Reshaping a minibinder against a ChsH2 OB-fold protein

The target is a bacterial ChsH2 C-terminal OB-fold domain-containing protein: MPDSARPGLGAGILIFIHQGDLAMAKQVPLEEGYLVIPEGEGERPRLLGSYSPEAKKYFFPRRMQCPITETPVEDVELSSEGVLYSWTWVLMPFMGAAKMGDGKAHGVGQIDLPEGVRIQAVISGQMGDWEIGMPMGLVALPVKKKGDTELCTFGFEPIRKGE

The starting design is a 69-residue minibinder: MKSSLEIVKKNWDEYIDKLEQYGAPKPKSPEELLKLLKEYKKYLKHAKSEEAAFEFALNLAIRVYRENQ

Folding the sequences together gives this model.
Amino acid sequence: MPDSARPGLGAGILIFIHQGDLAMAKQVPLEEGYLVIPEGEGERPRLLGSYSPEAKKYFFPRRMQCPITETPVEDVELSSEGVLYSWTWVLMPFMGAAKMGDGKAHGVGQIDLPEGVRIQAVISGQMGDWEIGMPMGLVALPVKKKGDTELCTFGFEPIRKGE
Amino acid sequence: MKSSLEIVKKNWDEYIDKLEQYGAPKPKSPEELLKLLKEYKKYLKHAKSEEAAFEFALNLAIRVYRENQ
């Protein structure tokens, strides 16, 4: 049961890895069934969702059946890039928040993926860094370390123009 | 301009479905749900609309519920 995987956890831990540890810590999803983290450098993780052929709609996280039609769904991987629909600044700490924002608060966004799925997640940056409609890319967010392995949730970061 | 209660009533099925998806307690009425959403909206410094704020607040309420289990 994926209780500890929260679609609100953010991004930005890449700086942490770069600043003080081995260049290439192994990263794996905190919980199975939510996130795929590619082994190649520079590739974004992907969220795992469902597609309902009857409703012609995508969902995240995965469903056993379409919640609208109660018909079968297909397992799919969702796009790693979307657009910022809205954002807020949350005045409440949570797992990983000390490495994001000012240690007490953090940004959270609603990101529209091309599949029509809206994902709510922690977003990297501070108030003043975000503009509605800007491109956002999915990132793995380390929240726990187990030996040489980082257990990760997900977040979004602004995508720099020009790829 | 819609009232806060009208926003909750409009989105009732979606909000309840999300609460059920995570096993969170279901409010018995739109008025009870609005009270919950207003409680969590206090932790938000910005939102582009009240409807967006309620979406953030609902997800925050779910996160807090799950952290306390």
């Amino acid at each position: 049961m994926p209780d500890s995987a929260r679609p609100g956890l953010g991004a930005g831990i890449l700086i942490f890895i770069h600043q003080g540890d081995l260049a290439m810590a192994k990263q794996v999803p905190l919980e199975e069934g939510y996130l795929v983290i590619p082994e190649g450098e520079g590739e974004r993780p992907r969220l795992l969702g469902s597609y309902s052929p009857e409703a012609k709609k995508y969902f995240f996280p995965r469903r056993m059946q379409c919640p609208i039609t109660e018909t079968p769904v297909e397992d799919v991987e969702l796009s790693s890039e979307g657009v910022l629909y809205s954002w807020t600044w949350v005045l409440m700490p949570f797992m990983g928040a000390a490495k994001m924002g000012d240690g007490k608060a953090h940004g959270v966004g609603q990101i529209d993926l091309p599949e029509g799925v809206r994902i709510q997640a922690v977003i990297s940056g501070q108030m003043g860094d975000w503009e509605i409609g800007m491109p956002m890319g999915l990132v793995a967010l380390p929240v726990k370390k187990k030996g040489d392995t980082e257990l990760c949730t997900f977040g979004f970061e602004p995508i720099r123009k020009g790829e | 301009m819609k009232s806060s209660l009208e926003i909750v009533k409009k989105n009732w099925d979606e909000y309840i479905d999300k609460l059920e998806q995570y096993g969170a307690p279901k409010p018995k009425s739109p008025e009870e749900l609005l009270k919950l959403l207003k409680e969590y909206k206090k932790y938000l410094k910005h939102a582009k609309s009240e409807e967006a704020a309620f979406e953030f607040a609902l997800n925050l309420a779910i996160r807090v519920y799950r952290e306390n289990q």

The site centers on the target's strand from Y85 to L91, with neighboring strands carrying H106 to Q110 and Q120 to V122, and loops supplying P61, R63 and M92. The binder's second helix and the loop after it run along the first of these strands, its third helix lies across the sheet, and its first helix reaches target R63.

All structures and outcomes here are computed, with each effect on binding inferred from a modelled complex rather than measured. Every design modifies the best binder so far, called the reference, and is compared with it. Changes always refer to binder residues.

1. F56W and N59F, both in the third helix, are predicted to weaken binding. W56 keeps the phenylalanine's contacts and adds a hydrogen bond to target S86, while F59 trades a hydrogen bond to target Q120 for packing on V108 and Q120. The binder shifts, and its D17 loses a salt bridge to target R63. Two larger side chains may be hard to seat together.

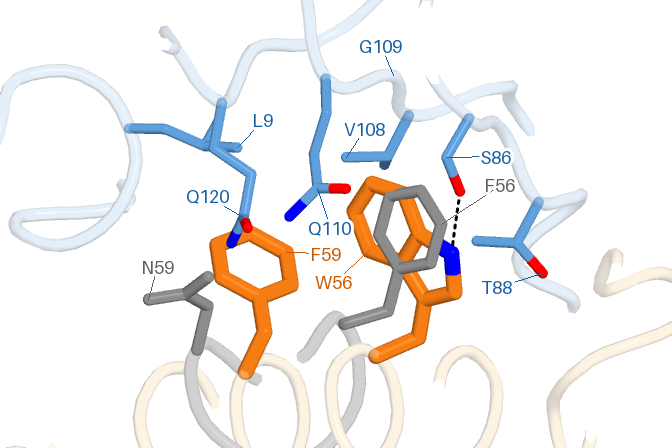
F56W and N59F near target S86, V108 and Q120, with old side chains in gray, new ones in orange and target residues in blue. Each close-up shows one of several predicted models, with close polar atoms joined by dashes; a bond that most other predictions lack is treated as absent in the text.

2. With E55N and F56N, predicted affinity decreases sharply. Binder F56 lies against target S86 to T88, V108 to Q110 and Q120, but asparagine reaches only T88. Position 55 also loses its packing on target Q110. A small polar group probably leaves bare much of the surface that the ring covered.

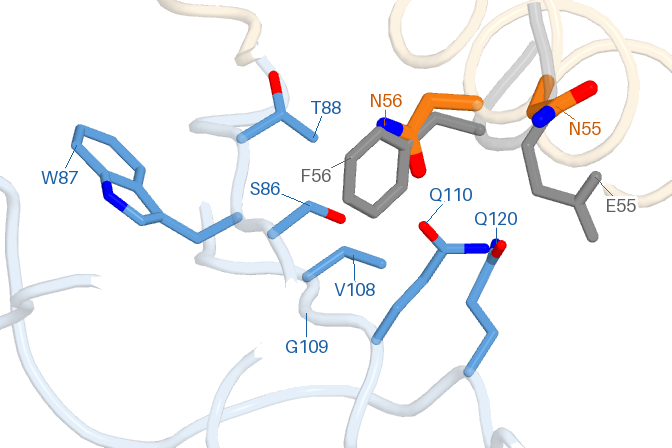
E55N and F56N beside target T88, Q110 and Q120.

3. Q21E with R66E ranks about level with the reference. In the first helix, E21 loses the glutamine's hydrogen bond and packing with target R63, and the binder's D17 salt bridge goes too. Position 66 has no stable contact either way. A new hydrogen bond from binder E55 to target Q110 may offset the losses.

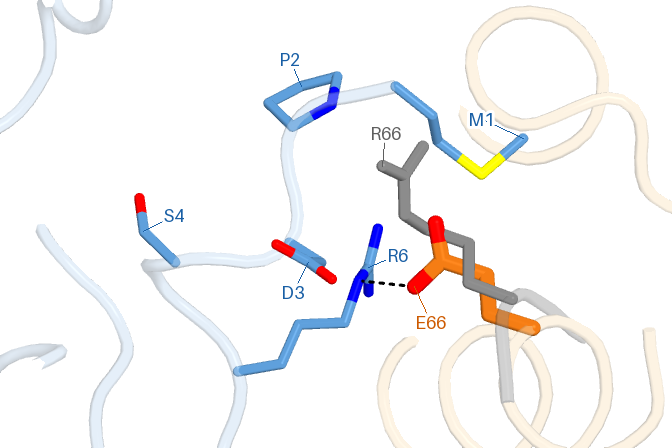
R66E with target M1 to S4 and R6.

4. Q21I is predicted to strengthen binding. Isoleucine gives up the hydrogen bond to target R63 but packs against both that residue and P61. A branched hydrocarbon plausibly suits the proline ring and the arginine's nonpolar stem. The binder's own R63, in the third helix, also gains a hydrogen bond to target H106. This design becomes the reference.

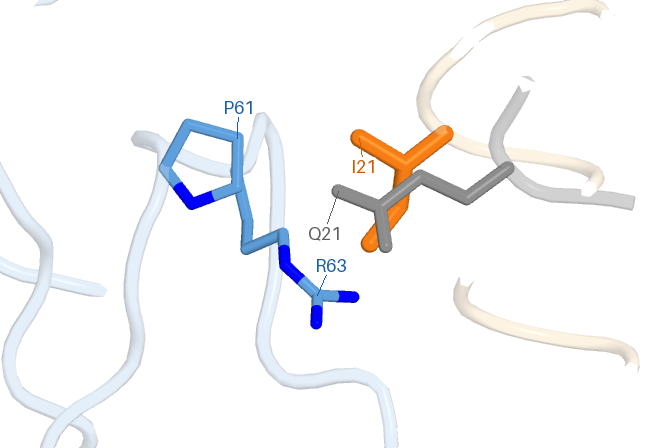
Q21I next to target P61 and R63.

5. The pair H46Y and F54L ranks higher. In the loop, tyrosine does what histidine did, packing on target W87 with a backbone hydrogen bond to T88. Position 54, in the third helix, makes no lasting contact before or after. The contacts do not explain the gain, and both changes carry forward.

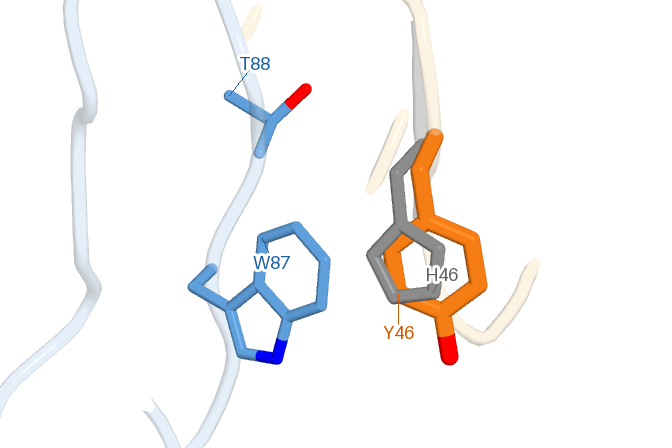
H46Y beside target W87 and T88.

6. F56L alone is predicted to impair binding. Leucine retains only target T88 and Q110 from the ring's broad footprint, and binder E55 loses a backbone hydrogen bond to target Q120. A flat ring seems to cover this sheet better than a smaller, branched side chain.

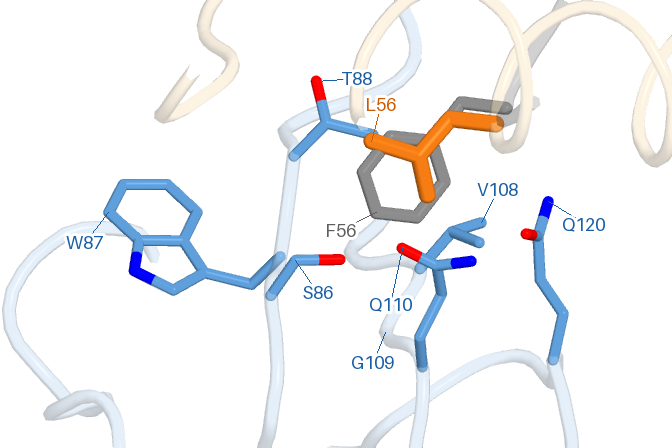
F56L against target S86 to T88, V108 to Q110 and Q120.

7. Predicted affinity increases with K10E, E55D and N59Y. Asparagine 59 packed only on target Q120, whereas tyrosine also reaches V108 and A121. D55 drops a hydrogen bond to target Q110 but keeps the backbone one to Q120, and position 10 stays off the interface. The tyrosine's wider coverage is a plausible cause, though it is not tested alone. All three join the reference.

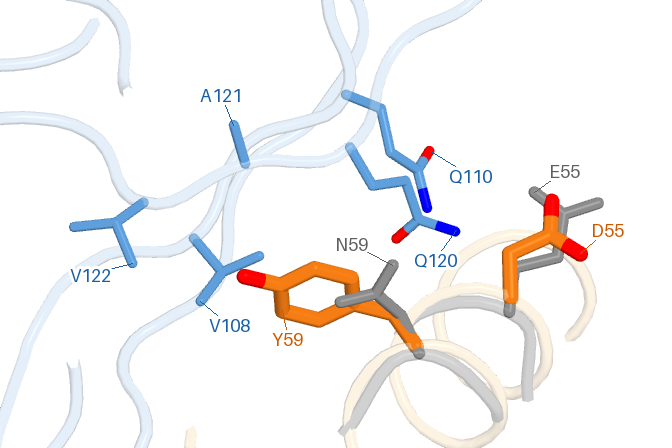
N59Y and E55D near target V108, Q110, Q120 and A121.

8. A design with I21R, Y43Q and K48Q is inferior by the score. R21 leaves target P61 and brings a positive charge close to target R63. In the loop, K48 hydrogen-bonded to the backbone of target Y85 and packed on Y85, S86 and I132, of which glutamine keeps only S86. Q43, in the second helix, loses target P93. Charge repulsion and the lost lysine contacts are both likely costs.

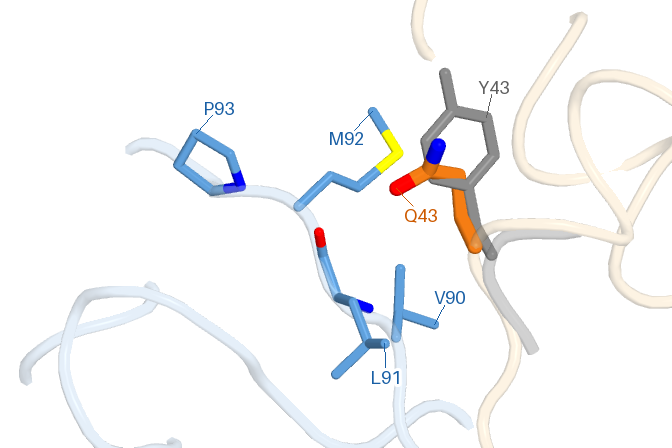
Y43Q alongside target V90 to P93.

9. E67L leaves predicted affinity essentially unchanged. The glutamate, near the end of the third helix, only grazes target M95, and leucine finds no consistent partner. A hydrophobic side chain seems to offer little this far out on the rim.

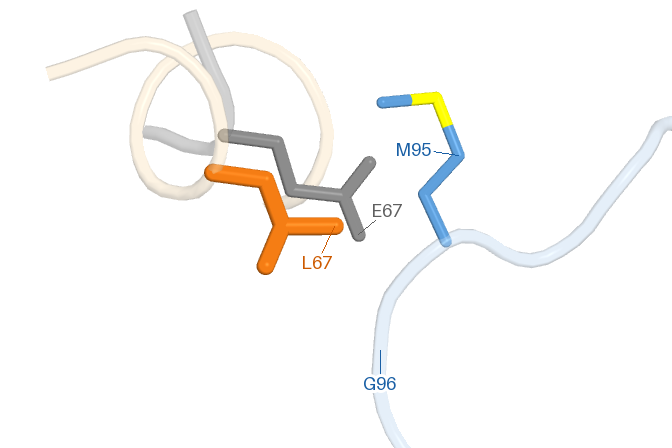
E67L near target M95 and G96.

10. Y46A makes no appreciable difference to the ranking. Alanine still packs on target W87 and keeps the backbone hydrogen bond to T88. The ring therefore appears dispensable, which cautions against crediting tyrosine packing for the gain in design 5. The reference keeps Y46.

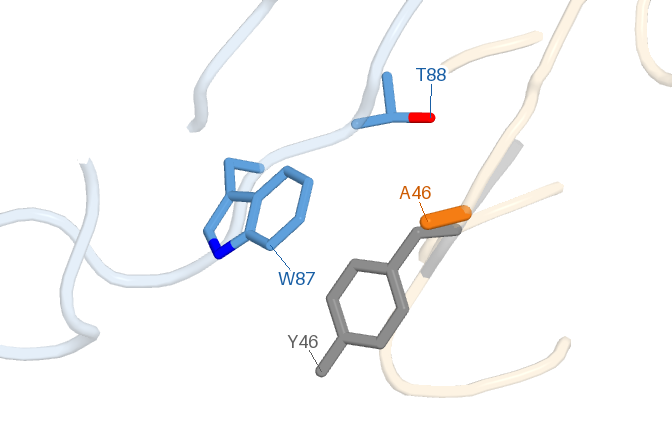
Y46A beside target W87 and T88.

11. Y43L is on a par with the reference. Leucine loses the tyrosine's packing on target M92 and P93, but the hydrogen bond between its backbone and that of target L91 survives. That bond, which needs no particular side chain, may be this position's main contribution.

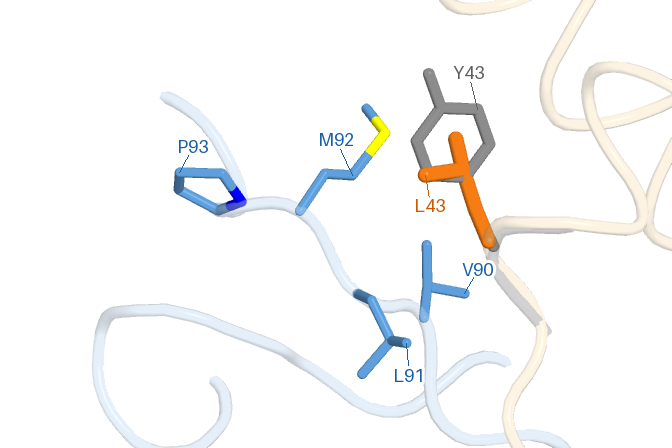
Y43L alongside target V90 to P93.

12. Together, D17E, R63Q and R66E are predicted to weaken binding. E17 preserves the salt bridge to target R63. In the third helix, Q63 loses the hydrogen bond to target H106, and E66 loses a salt bridge to target E31, a partner the arginine lacked in design 3. Binder I21 also slips off target R63. Removing two engaged arginines is a likely explanation.

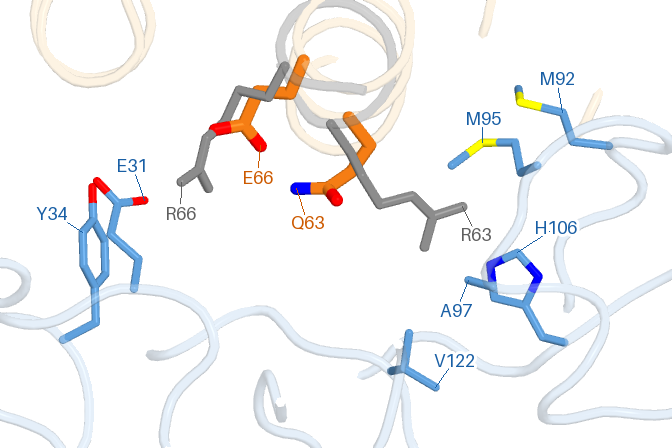
R63Q and R66E with target E31, Y34 and H106.

13. Y43W with L44V ranks lower. Tryptophan keeps the tyrosine's contacts and adds packing on target L91, while valine, at the start of the loop, touches target T88 as leucine did. Nothing in these contacts accounts for the decline, and either change could be responsible.

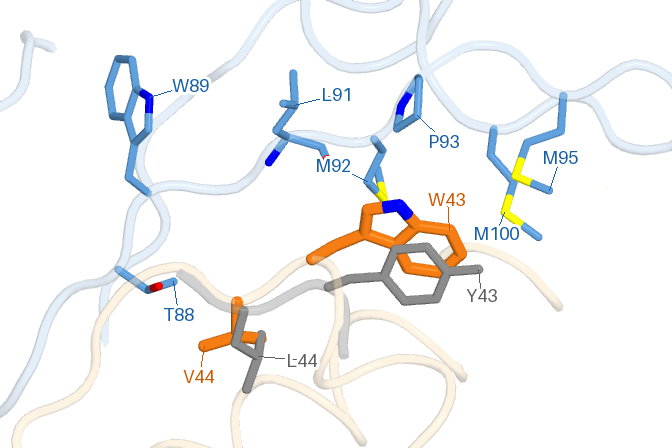
Y43W and L44V near target T88 and L91 to P93.

14. Predicted binding holds about steady with Y43D. Aspartate loses target P93 but still touches M92 and keeps the backbone bond to L91. Tolerance of even a short, charged residue supports the idea that the main chain matters most here.

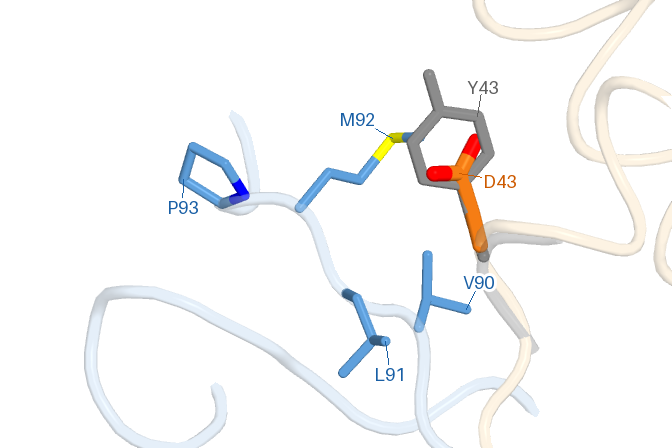
Y43D alongside target V90 to P93.

15. Combining Y43H, K48N and A52G is predicted to impair binding. H43 keeps its backbone bond but loses target P93. N48 no longer bonds to target Y85 and only brushes S86 and I132. G52, in the third helix, loses a backbone hydrogen bond to target Q110, and binder R63 lets go of target H106. Since position 43 tolerates other replacements, the shorter residue at 48 and the helix-loosening glycine are likelier causes.

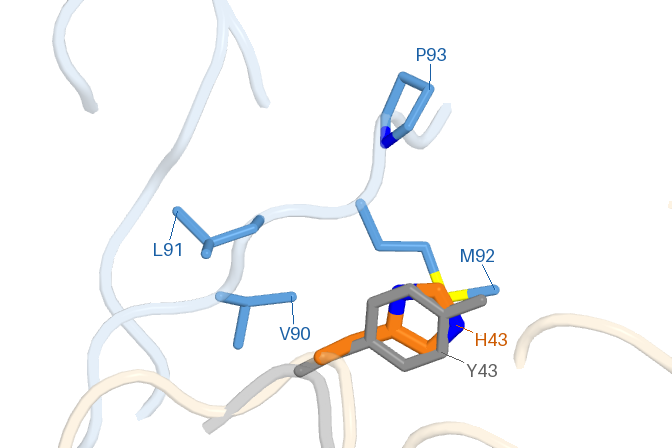
Y43H alongside target V90 to P93.

16. K45R, F56L and E67D together rank roughly the same as the reference. R45 keeps its backbone bond and packing with target W89 but loses L91, and D67 just skims target A98. L56 again contacts only target T88 and Q110. The contacts leave it unclear why the penalty of design 6 does not recur, though the reference now has Y59 and the accompanying changes may compensate.

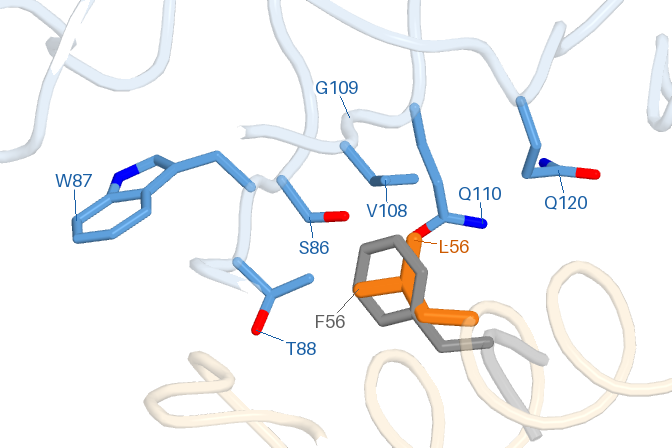
F56L with target S86 to T88, V108 to Q110 and Q120.

17. K18E, S29T and E67A have little net effect on predicted affinity. Binder K18 and E67 had only glancing contacts, with target Q120 and M95 respectively, and their replacements have no stable ones. Position 29, in a loop, stays off the interface. There seems to be little to lose at these positions.

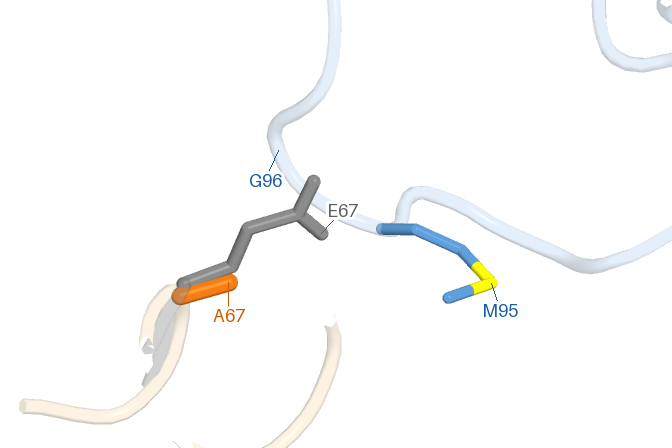
E67A near target M95 and G96.

18. For Y46S with R63I, predicted affinity decreases. Serine preserves the contacts with target W87 and T88, while isoleucine cannot make the arginine's hydrogen bond to target H106. Binder A52 also loses its bond to target Q110. Because alanine is tolerated at 46, the loss of the arginine is the stronger suspect.

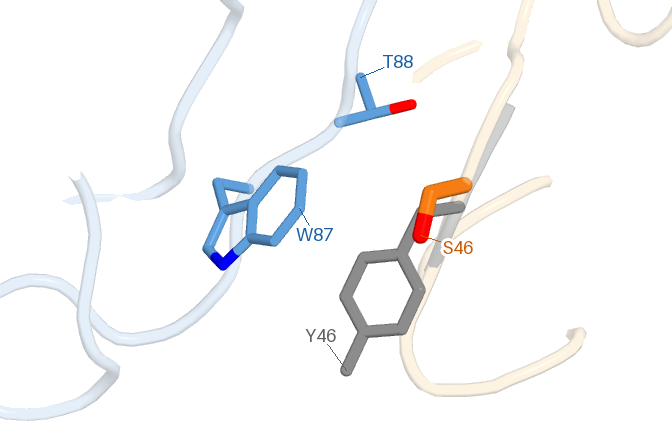
Y46S beside target W87 and T88.

19. The combination of D55L, R63H and E67V is inferior by the score. L55 retains the backbone bond to target Q120, and V67 packs on target M95. H63 touches target F94 but no longer bonds to H106. The new packing apparently does not make up for the arginine, although losing the aspartate may also contribute.

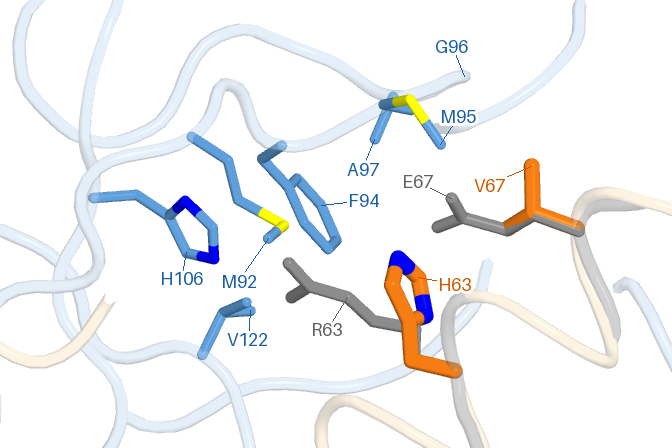
R63H and E67V near target F94, M95 and H106.

The best binder overall is design 7, which ranks far higher than the start and has a confidently predicted interface. It carries K10E, Q21I, H46Y, F54L, E55D and N59Y: MKSSLEIVKENWDEYIDKLEIYGAPKPKSPEELLKLLKEYKKYLKYAKSEEAALDFALYLAIRVYRENQ

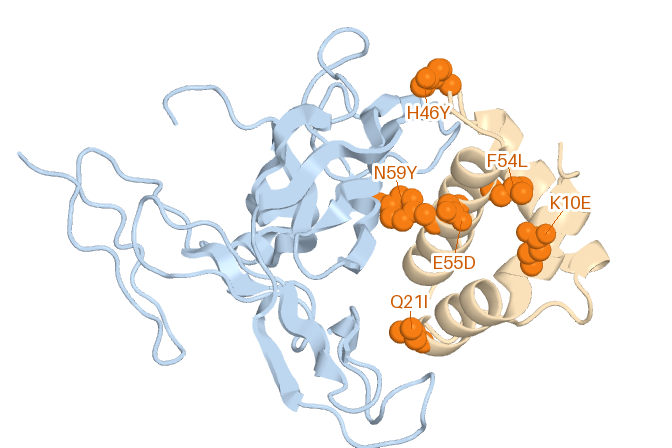
The whole final complex, with the target in pale blue, the binder in pale orange and side chains that differ from the start as orange spheres.

The predictions favor a binder that follows the target's strand with backbone hydrogen bonds, from positions 43, 45 and 46 to target L91, W89 and T88. Side chains at 43 and 46 can vary considerably. Over the sheet, the preferred arrangement is phenylalanine at 56, spanning target S86 to T88 and V108 to Q110, with tyrosine at 59 on target V108, Q120 and A121. At 21, hydrophobic isoleucine suits target P61 and R63, next to an acidic residue at binder position 17.

Long, basic side chains appear useful around this core: binder K48 reaches target Y85, binder R63 reaches target H106, and binder R66 pairs with target E31. Every design replacing binder K48 or R63 ranks lower, though always with other changes present. The predictions also argue against a small polar residue at 56, enlarging 56 and 59 together, and a positive charge at 21 facing the target's arginine, while changes at 67 show no sign of helping.